Nanobody recognition of an ASCH domain

A surface that mixes charged and nonpolar groups poses a double problem: a binder must cover the hydrocarbon without stranding the charges, which give up water when the complex forms. The site considered here, on an ASCH domain-containing protein from the Terrabacteria group, is of this kind. A strand and a neighbouring helical stretch present carboxylates among aliphatic side chains, and a nearby loop adds an arginine.

The target sequence is: MSGVYERWRFGTDNDKLVKLVLNGDKRATTSLYDEYVTNNEKVPKVGDRSIILFDDGRDACLIENVEVIVTEFKNITEDLAFIEGEGDKSLAYYRDEHIRIFKSIDTNFCDESKVVFEVFKVVEKYDF

The starting nanobody is: EVQLVESGGGLVQAGGSLRLSCVASGITIGSRAMAWYRQPPGNERDWVATIWGDDTNYADSVKGRFTVSRDNAKNTLYLQMNSLEPEDTATYYCWDLRNDIWGQGTLVTVSS

Predicted starting complex, target first:
């Protein structure tokens, strides 16, 4: 049943980001496109469901992708940064934070690097 | 109050064309992230197309046939639908991603 869905955590500050998801402030997540290619994984699509975990491994919520945007990092707009919902929800915060994270994964990361931007809705919050 | 009102739906023969409109009030469409979805009879809503800034994405089933655009002078989002097929029959909705606001929908029926 729940074992059918992919289960994952955010890379850094997971429980902080999970709280933002649960309170409705964080409605999207951004990942590097090349990570899917390198790992021979399918790029997420609309309708995909997954379970986000707390750091201690408990299920936090079930989410469903309602939009998936594959684009170059420079094309992420102020609206998309607001939807991702981290920090003050500004584009400046979004860019600074993601540049830091993505360069730690790929030293060649730049504005032309492809990202996967997944907008999701919370389908179910689990007891915790 | 933000409102989105879709129009331009109707009955069209297969192979035909329609242009849907989504007029916004309470917001300026501008470069906002906006999307078109459709709900076939008896089914869940399916993604059709998204526009954000000057960029667009389309579902595979509509690529090459549908074009999303906007006219900021009219505060209107458009969906141009060409080479329509019976499988395109659905109620079409526009969506303002930032505010999470949907329109009421406009029905498109494509007859054989």
């Amino acid at each position: 049943m729940s074992g059918v869905y992919e289960r994952w955590r955010f890379g850094t500050d997971n429980d902080k980001l999970v709280k933002l998801v649960l309170n409705g402030d964080k409605r999207a997540t951004t990942s590097l496109y090349d990570e899917y290619v390198t790992n021979n994984e399918k790029v997420p699509k609309v309708g995909d469901r997954s379970i986000i975990l707390f750091d201690d491994g408990r299920d936090a919520c079930l989410i469903e992708n309602v939009e998936v945007i594959v684009t170059e990092f420079k094309n992420i707009t102020e609206d998309l940064a607001f939807i991702e919902g981290e920090g003050d929800k500004s584009l400046a915060y979004y860019r600074d934070e993601h540049i830091r994270i993505f360069k730690s994964i790929d030293t060649n990361f730049c504005d032309e690097s492809k990202v996967v931007f997944e907008v999701f809705k919370v389908v179910e919050k689990y007891d915790f | 109050e933000v409102q989105l009102v879709e129009s331009g739906g109707g009955l069209v023969q297969a192979g035909g064309s329609l242009r849907l409109s989504c007029v916004a009030s309470g917001i300026t469409i501008g470069s906002r992230a906006m999307a078109w979805y459709r709900q076939p009879p008896g089914n869940e809503r399916d993604w059709v197309a998204t526009i954000w800034g000057d960029d667009t994405n389309y579902a595979d089933s509509v690529k090459g046939r549908f074009t999303v655009s906007r006219d900021n002078a009219k505060n209107t989002l458009y969906l141009q639908m060409n080479s329509l097929e019976p499988e395109d029959t659905a109620t079409y909705y526009c969506w303002d991603l930032r505010n999470d606001i949907w329109g009421q929908g406009t029905l498109v029926t494509v007859s054989s």

All structures and effects on binding described here come from computation, not experiment. Residues are numbered sequentially along each chain, without an antibody numbering scheme. Each round modifies the incumbent, the best design so far, and is judged against it.

In the first round, what Asn57→Phe produces is weaker predicted binding. This CDR2 asparagine only grazes the target's Val68 and Ile69. The phenylalanine variant cannot be placed reliably on the target, so its contacts offer no explanation, and the starting design remains the incumbent.

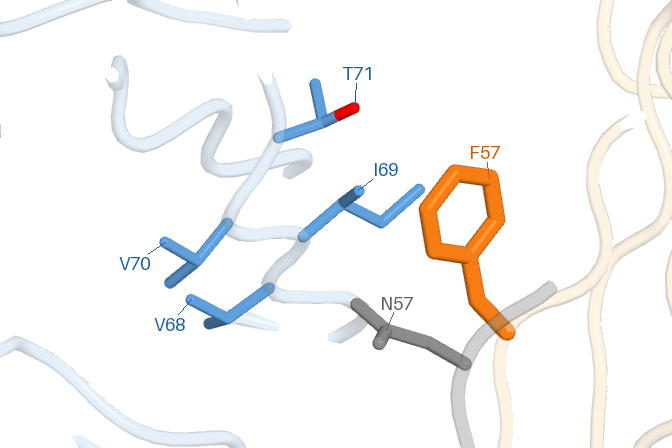
Asn57→Phe near target Val68 and Ile69, with the old side chain gray, the new one orange and target residues blue. Each close-up shows one of several predicted models, with close polar atoms joined by dashes; the discussion ignores those that don't recur across predictions.

Ala33→Tyr, in CDR1, is expected to weaken binding. The alanine hydrogen-bonds through its backbone to the target's Asp79. With tyrosine no dependable complex emerges, possibly because a large ring is hard to fit where the main chain approaches so closely. Alanine stays.

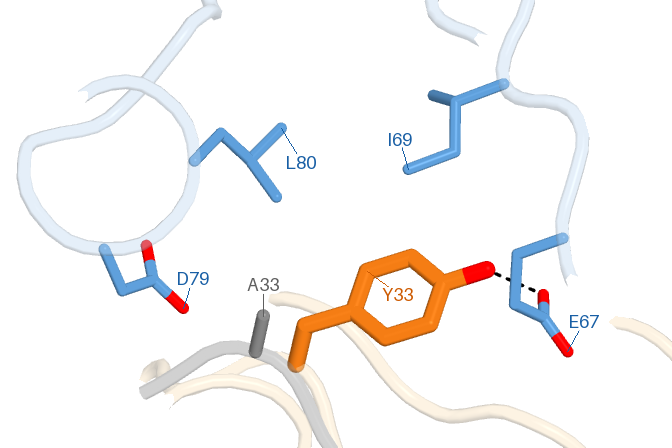
Ala33→Tyr with target Glu67, Ile69, Asp79 and Leu80.

Introduced into this binder, Ala33→Tyr/Arg98→Leu is a major predicted setback. Arg98, in CDR3, forms salt bridges with the target's Glu78 and Asp79, lies against Phe82 and makes a backbone hydrogen bond to Arg27. The variant has no trustworthy binding mode and is dropped. Since it fares worse than the tyrosine alone, exchanging the cation for leucine probably adds to the damage.

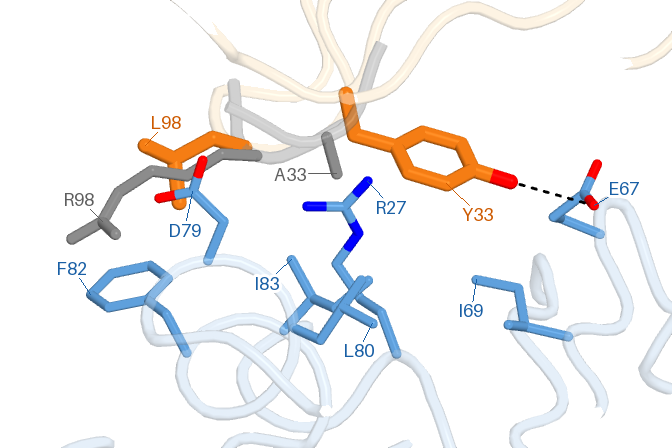
Ala33→Tyr/Arg98→Leu with target Arg27, Asp79, Leu80 and Phe82.

The computed outcome of Leu97→Ile is a less stable complex. This CDR3 leucine touches the target's Ile83 while its backbone bonds to Arg27. The isomer leaves the binding geometry uncertain, which hints that side-chain shape matters here beyond hydrophobicity. Leucine is retained.

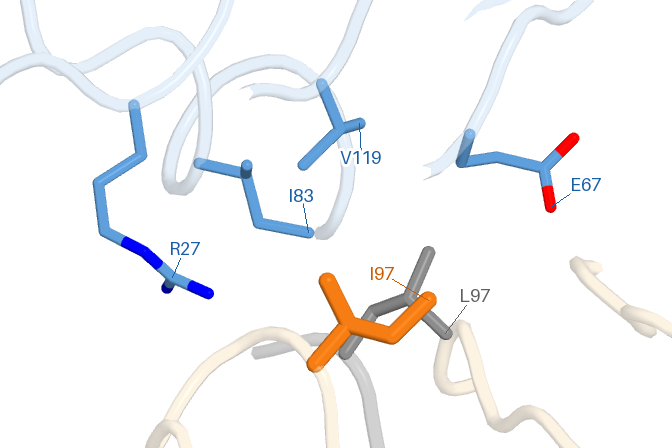
Leu97→Ile with target Arg27, Ile83 and Val119.

What Trp95→Tyr produces in the model is tighter binding. The CDR3 tryptophan rests on the target's Val66, whereas tyrosine hydrogen-bonds to Arg27. The binder's framework Tyr37 also moves from the backbone of target Val66 to Glu67, and binder Thr50 shifts its nonpolar contact from Glu67 to Ile69. A smaller ring with a hydroxyl seems to suit this partly polar spot, and the variant becomes the incumbent.

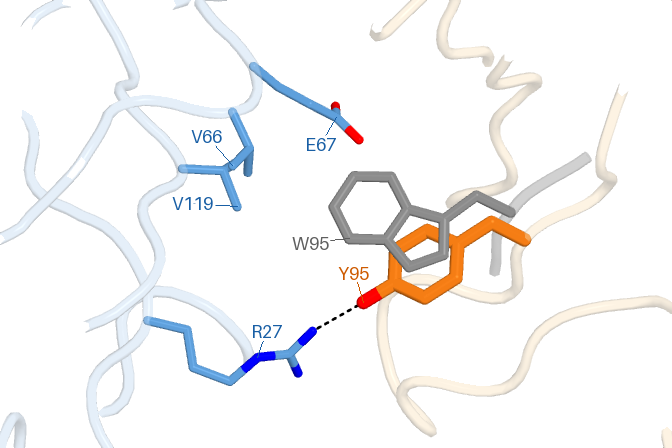
Trp95→Tyr with target Arg27, Val66 and Glu67.

Ala33→Ile is expected to weaken binding. Isoleucine keeps both the backbone bond and the close contact that alanine now makes with the target's Asp79. Despite some polar gains elsewhere, however, the binder's Trp52 loses target Thr71 and Asn75, and its Thr50 loses Ile69. The extra bulk may displace the adjacent CDR2, and the replacement is discarded.

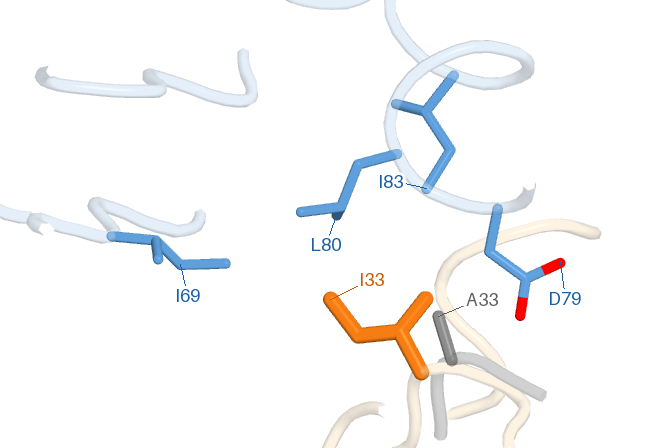
Ala33→Ile with target Ile69, Asp79, Leu80 and Ile83.

Introduced into CDR2, Trp52→Tyr is a predicted improvement. Tryptophan covers the target's Ile69, Thr71, Thr77 and Leu80 and bonds to the backbone of Asn75. Tyrosine occupies much the same patch, leaning on Asn75 and hydrogen-bonding to Thr71. Either the smaller ring or the new bond could account for the gain, which is carried forward.

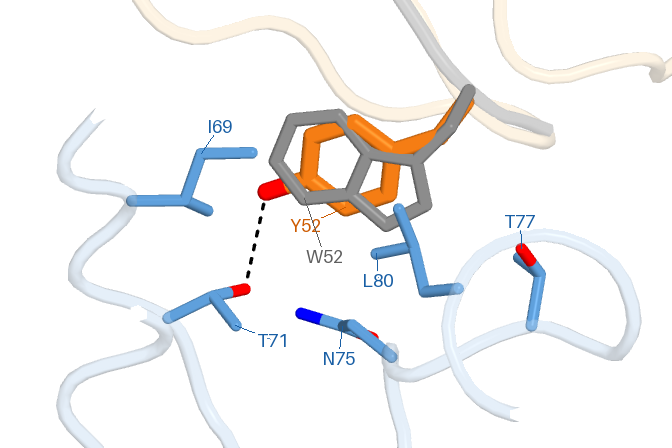
Trp52→Tyr with target Ile69, Thr71, Asn75, Thr77 and Leu80.

The modelled outcome of Asp55→Lys is a destabilized complex. Both side chains lie against the target's Asn75, and the lysine in this CDR2 position finds no salt bridge. Contacts from binder Tyr37 to target Glu67 and from binder Thr50 to target Ile69 loosen, although the cause is not evident. Aspartate is kept.

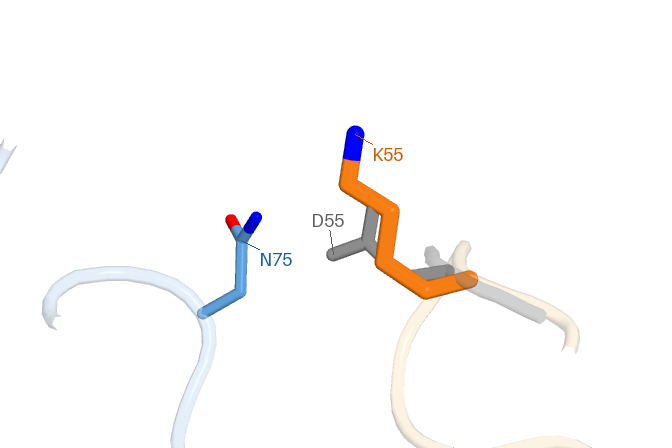
Asp55→Lys beside target Asn75.

What Arg98→Gly produces is much weaker predicted binding. In the incumbent, the arginine pairs with the target's Asp79 and lies along Phe82. Glycine supplies neither charge nor side-chain surface and may make the loop more flexible. No credible complex is found, and the arginine stays.

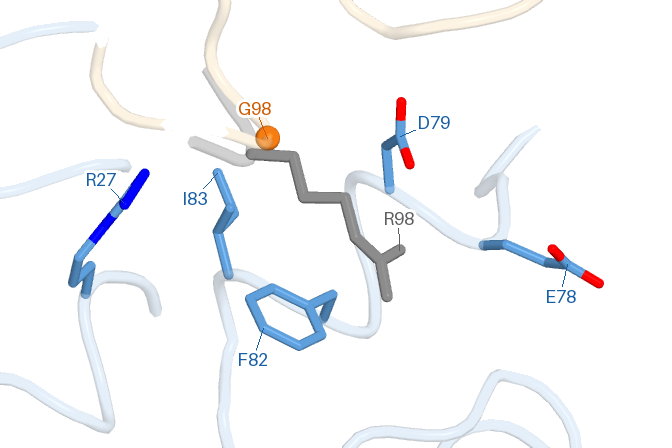
Arg98→Gly laid onto the earlier design's pose, with target Glu78, Asp79 and Phe82.

Arg98→Glu is expected to weaken binding severely, again without a well-defined complex. Glutamate restores some length, but in the incumbent's geometry it would present a negative charge to the target's Glu78 and Asp79. Repulsion in place of a salt bridge is the likely reason, and the variant is set aside.

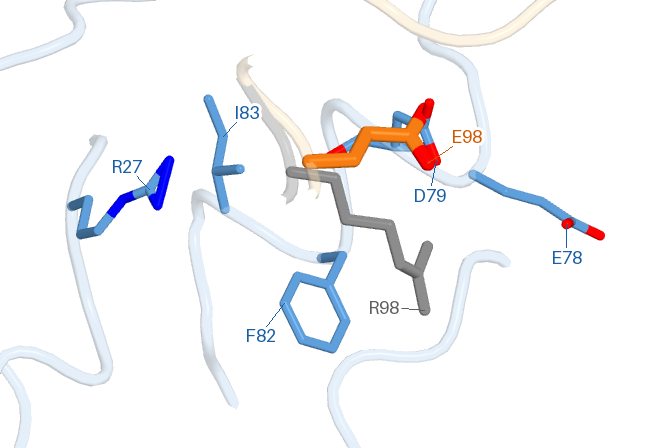
Arg98→Glu laid onto the earlier design's pose, with target Glu78, Asp79 and Phe82.

Introduced into the incumbent, Thr50→Ile is a large setback for computed binding. The CDR2 threonine hydrogen-bonds to the target's Glu67 and touches Ile69. Isoleucine contacts both but has no hydroxyl to offer, and binder Tyr37 also loses its packing against Glu67. Covering a carboxylate while removing one of its partners is probably costly, so threonine remains.

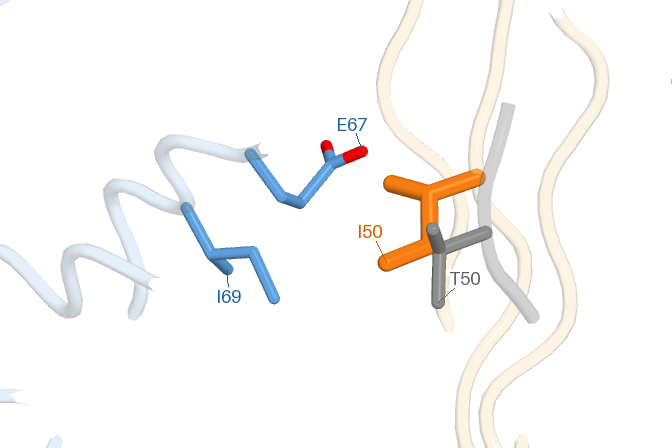
Thr50→Ile with target Glu67 and Ile69.

The predicted outcome of Gly53→Ala is a strongly destabilized complex. Either residue merely brushes the target's Thr77, so direct contact explains little. Farther away, binder Trp47 loses its hydrogen bond to target Glu67, and Tyr37 and Thr50 of the binder pack differently. CDR2 may need a backbone conformation that glycine adopts more easily, and glycine is kept.

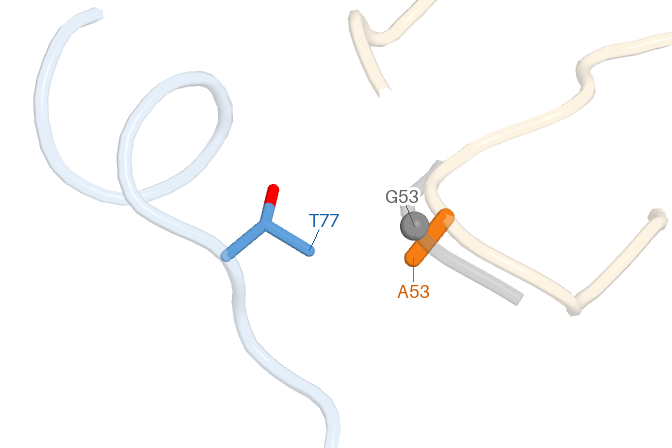
Gly53→Ala beside target Thr77.

What Ala33→His produces is far weaker modelled binding. Histidine preserves alanine's contacts with the target's Asp79, reaches Leu80 and adds a hydrogen bond to Glu67. At the same time, the binder's Tyr37 and Trp47 both lose their bonds to that glutamate. The new interaction apparently comes at the expense of a better arrangement, and alanine again stays.

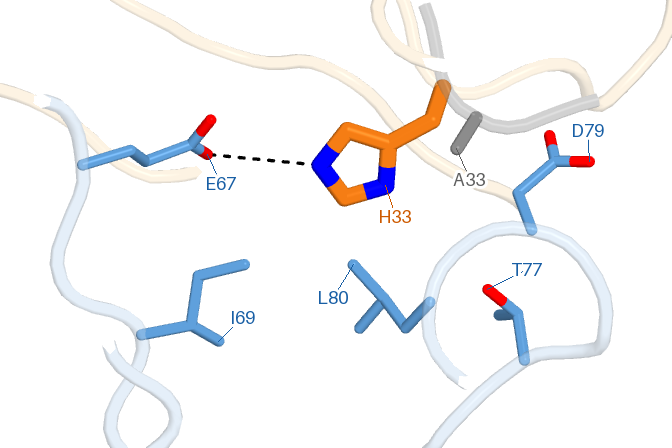
Ala33→His with target Glu67, Asp79 and Leu80.

Arg98→Asp is expected to weaken binding greatly and is not adopted. The variant cannot be positioned with any certainty. A short acid could reproduce neither the arginine's salt bridge to target Asp79 nor, presumably, its reach along Phe82, a reading consistent with the other replacements at this position.

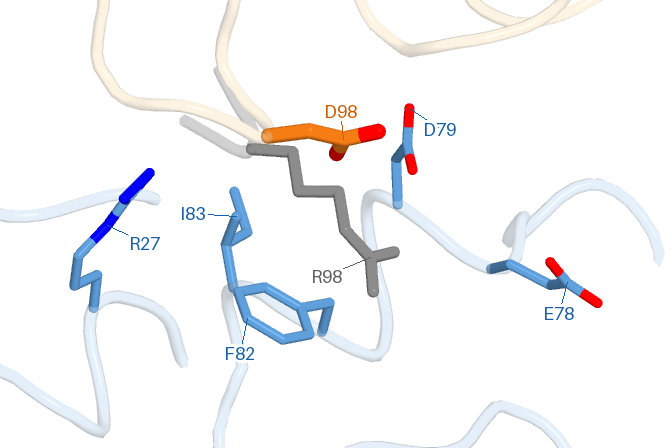
Arg98→Asp laid onto the earlier design's pose, with target Glu78, Asp79 and Phe82.

Introduced into this binder, Tyr52→Val is a severe predicted setback. Valine still meets the target's Thr77 and Leu80 but gives up Ile69, Asn75 and the bond to Thr71. Binder Asp55 takes over as the partner of Thr71, yet the loss stands, which suggests that the ring's coverage is what is missed. Tyrosine remains in the incumbent.

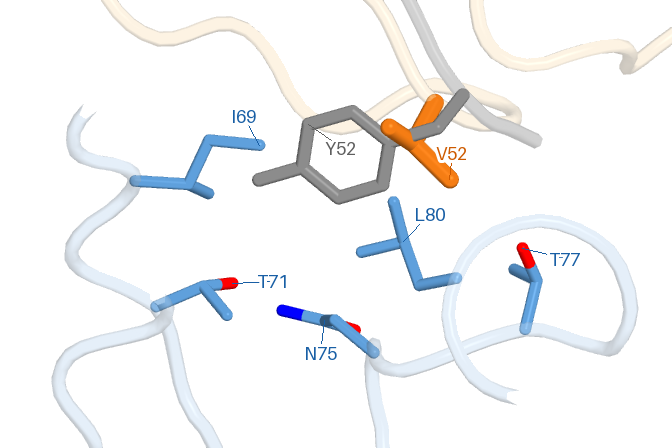
Tyr52→Val with target Ile69, Thr71, Asn75, Thr77 and Leu80.

The computed outcome of Leu97→Phe is a much less stable complex. In the incumbent, the leucine's backbone bonds to the target's Arg27, while with phenylalanine no reliable placement is obtained. As with isoleucine, a differently shaped side chain may unsettle this part of CDR3. Leucine is retained.

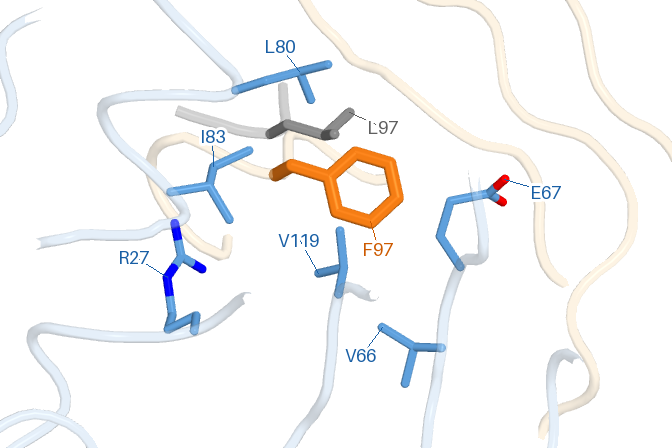
Leu97→Phe with target Arg27, Val66, Leu80 and Ile83.

What Tyr52→Phe produces is tighter predicted binding. Without the hydroxyl, the ring gives up its hydrogen bond to the target's Thr71 but sits against that residue as well as Ile69, Asn75, Thr77 and Leu80. Binder Asp55 now hydrogen-bonds to both Thr71 and Asn75. The six-membered ring thus seems to be what counts, with a neighbour meeting the polar needs. This variant becomes the incumbent.

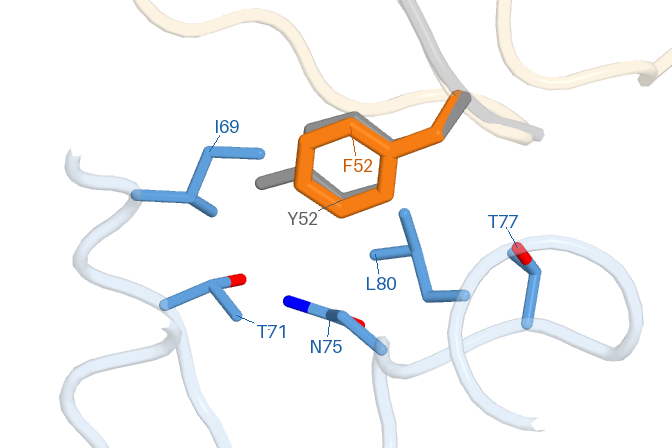
Tyr52→Phe with target Ile69, Thr71, Asn75, Thr77 and Leu80.

Asp55→Gln/Asn57→Ala is expected to improve binding. Glutamine relinquishes the aspartate's bond to target Thr71 but keeps one to Asn75 and also nestles against it. Alanine maintains the asparagine's contact with target Ile69 without its bond to the Val70 backbone, and binder Trp47 now reaches Ile69 too. Closer nonpolar contact and one less acid near an acidic surface may both help, but neither replacement is tested alone. The pair is carried forward.

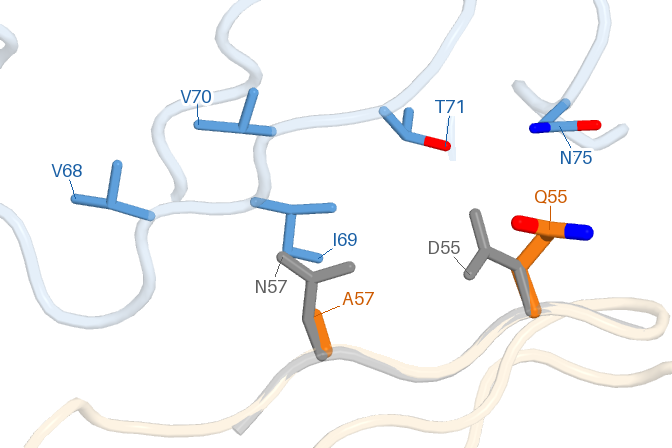
Asp55→Gln/Asn57→Ala with target Ile69, Val70, Thr71 and Asn75.

Introduced into the incumbent, Asp100→Phe is a major setback for modelled binding. The CDR3 aspartate forms a salt bridge with the target's Arg27. With phenylalanine the nanobody adopts a different pose, in which the ring lies on target Ile69 and Thr71. The ion pair may help set the binder's orientation, and aspartate is kept.

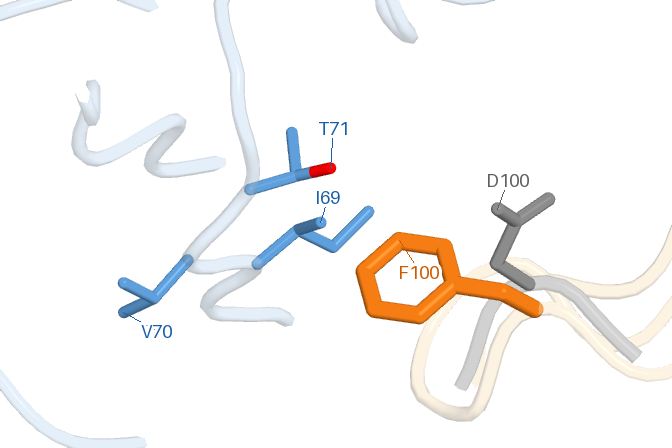
Asp100→Phe, with the old binder laid onto the new pose, beside target Ile69, Val70 and Thr71.

The best design overall carries Trp52→Phe/Asp55→Gln/Asn57→Ala/Trp95→Tyr. It is predicted to bind far better than the starting nanobody, and its interface is modelled with confidence.

Its sequence is: EVQLVESGGGLVQAGGSLRLSCVASGITIGSRAMAWYRQPPGNERDWVATIFGDQTAYADSVKGRFTVSRDNAKNTLYLQMNSLEPEDTATYYCYDLRNDIWGQGTLVTVSS

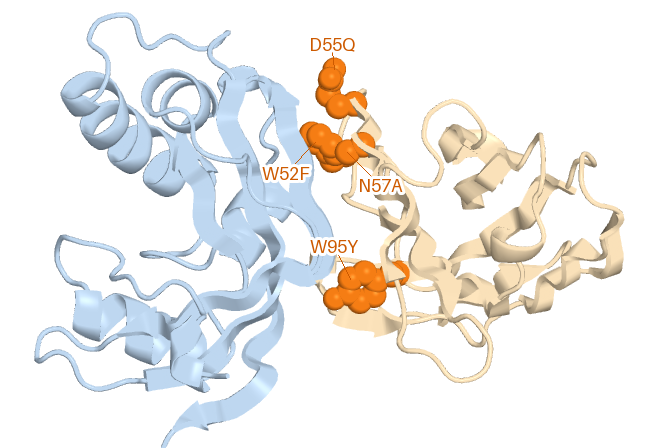
The final complex, with the target pale blue, the binder pale orange and side chains that differ from the start as orange spheres.

The predictions favor a binder that answers each of this target's charges locally. Arg98 supplies a long cation for the target's Asp79 and a surface for Phe82. The target's Arg27 is met by the binder's Tyr95, Asp100 and the CDR3 backbone, with leucine preferred at position 97. The target's Glu67 takes hydrogen bonds from binder Tyr37, Trp47 and Thr50. Between these polar anchors, phenylalanine at position 52 best covers the patch around target Ile69, Thr77 and Leu80, while Gln55 and Ala57 are favored as a pair at its rim.

The same predictions argue against acidic or uncharged replacements at binder position 98, nonpolar ones at 50 and 100, and a small aliphatic residue at 52. They also disfavor lysine at 55, a large ring at 57 or 97, and enlargement of Ala33 or Gly53, where small residues appear to let the surrounding contacts form.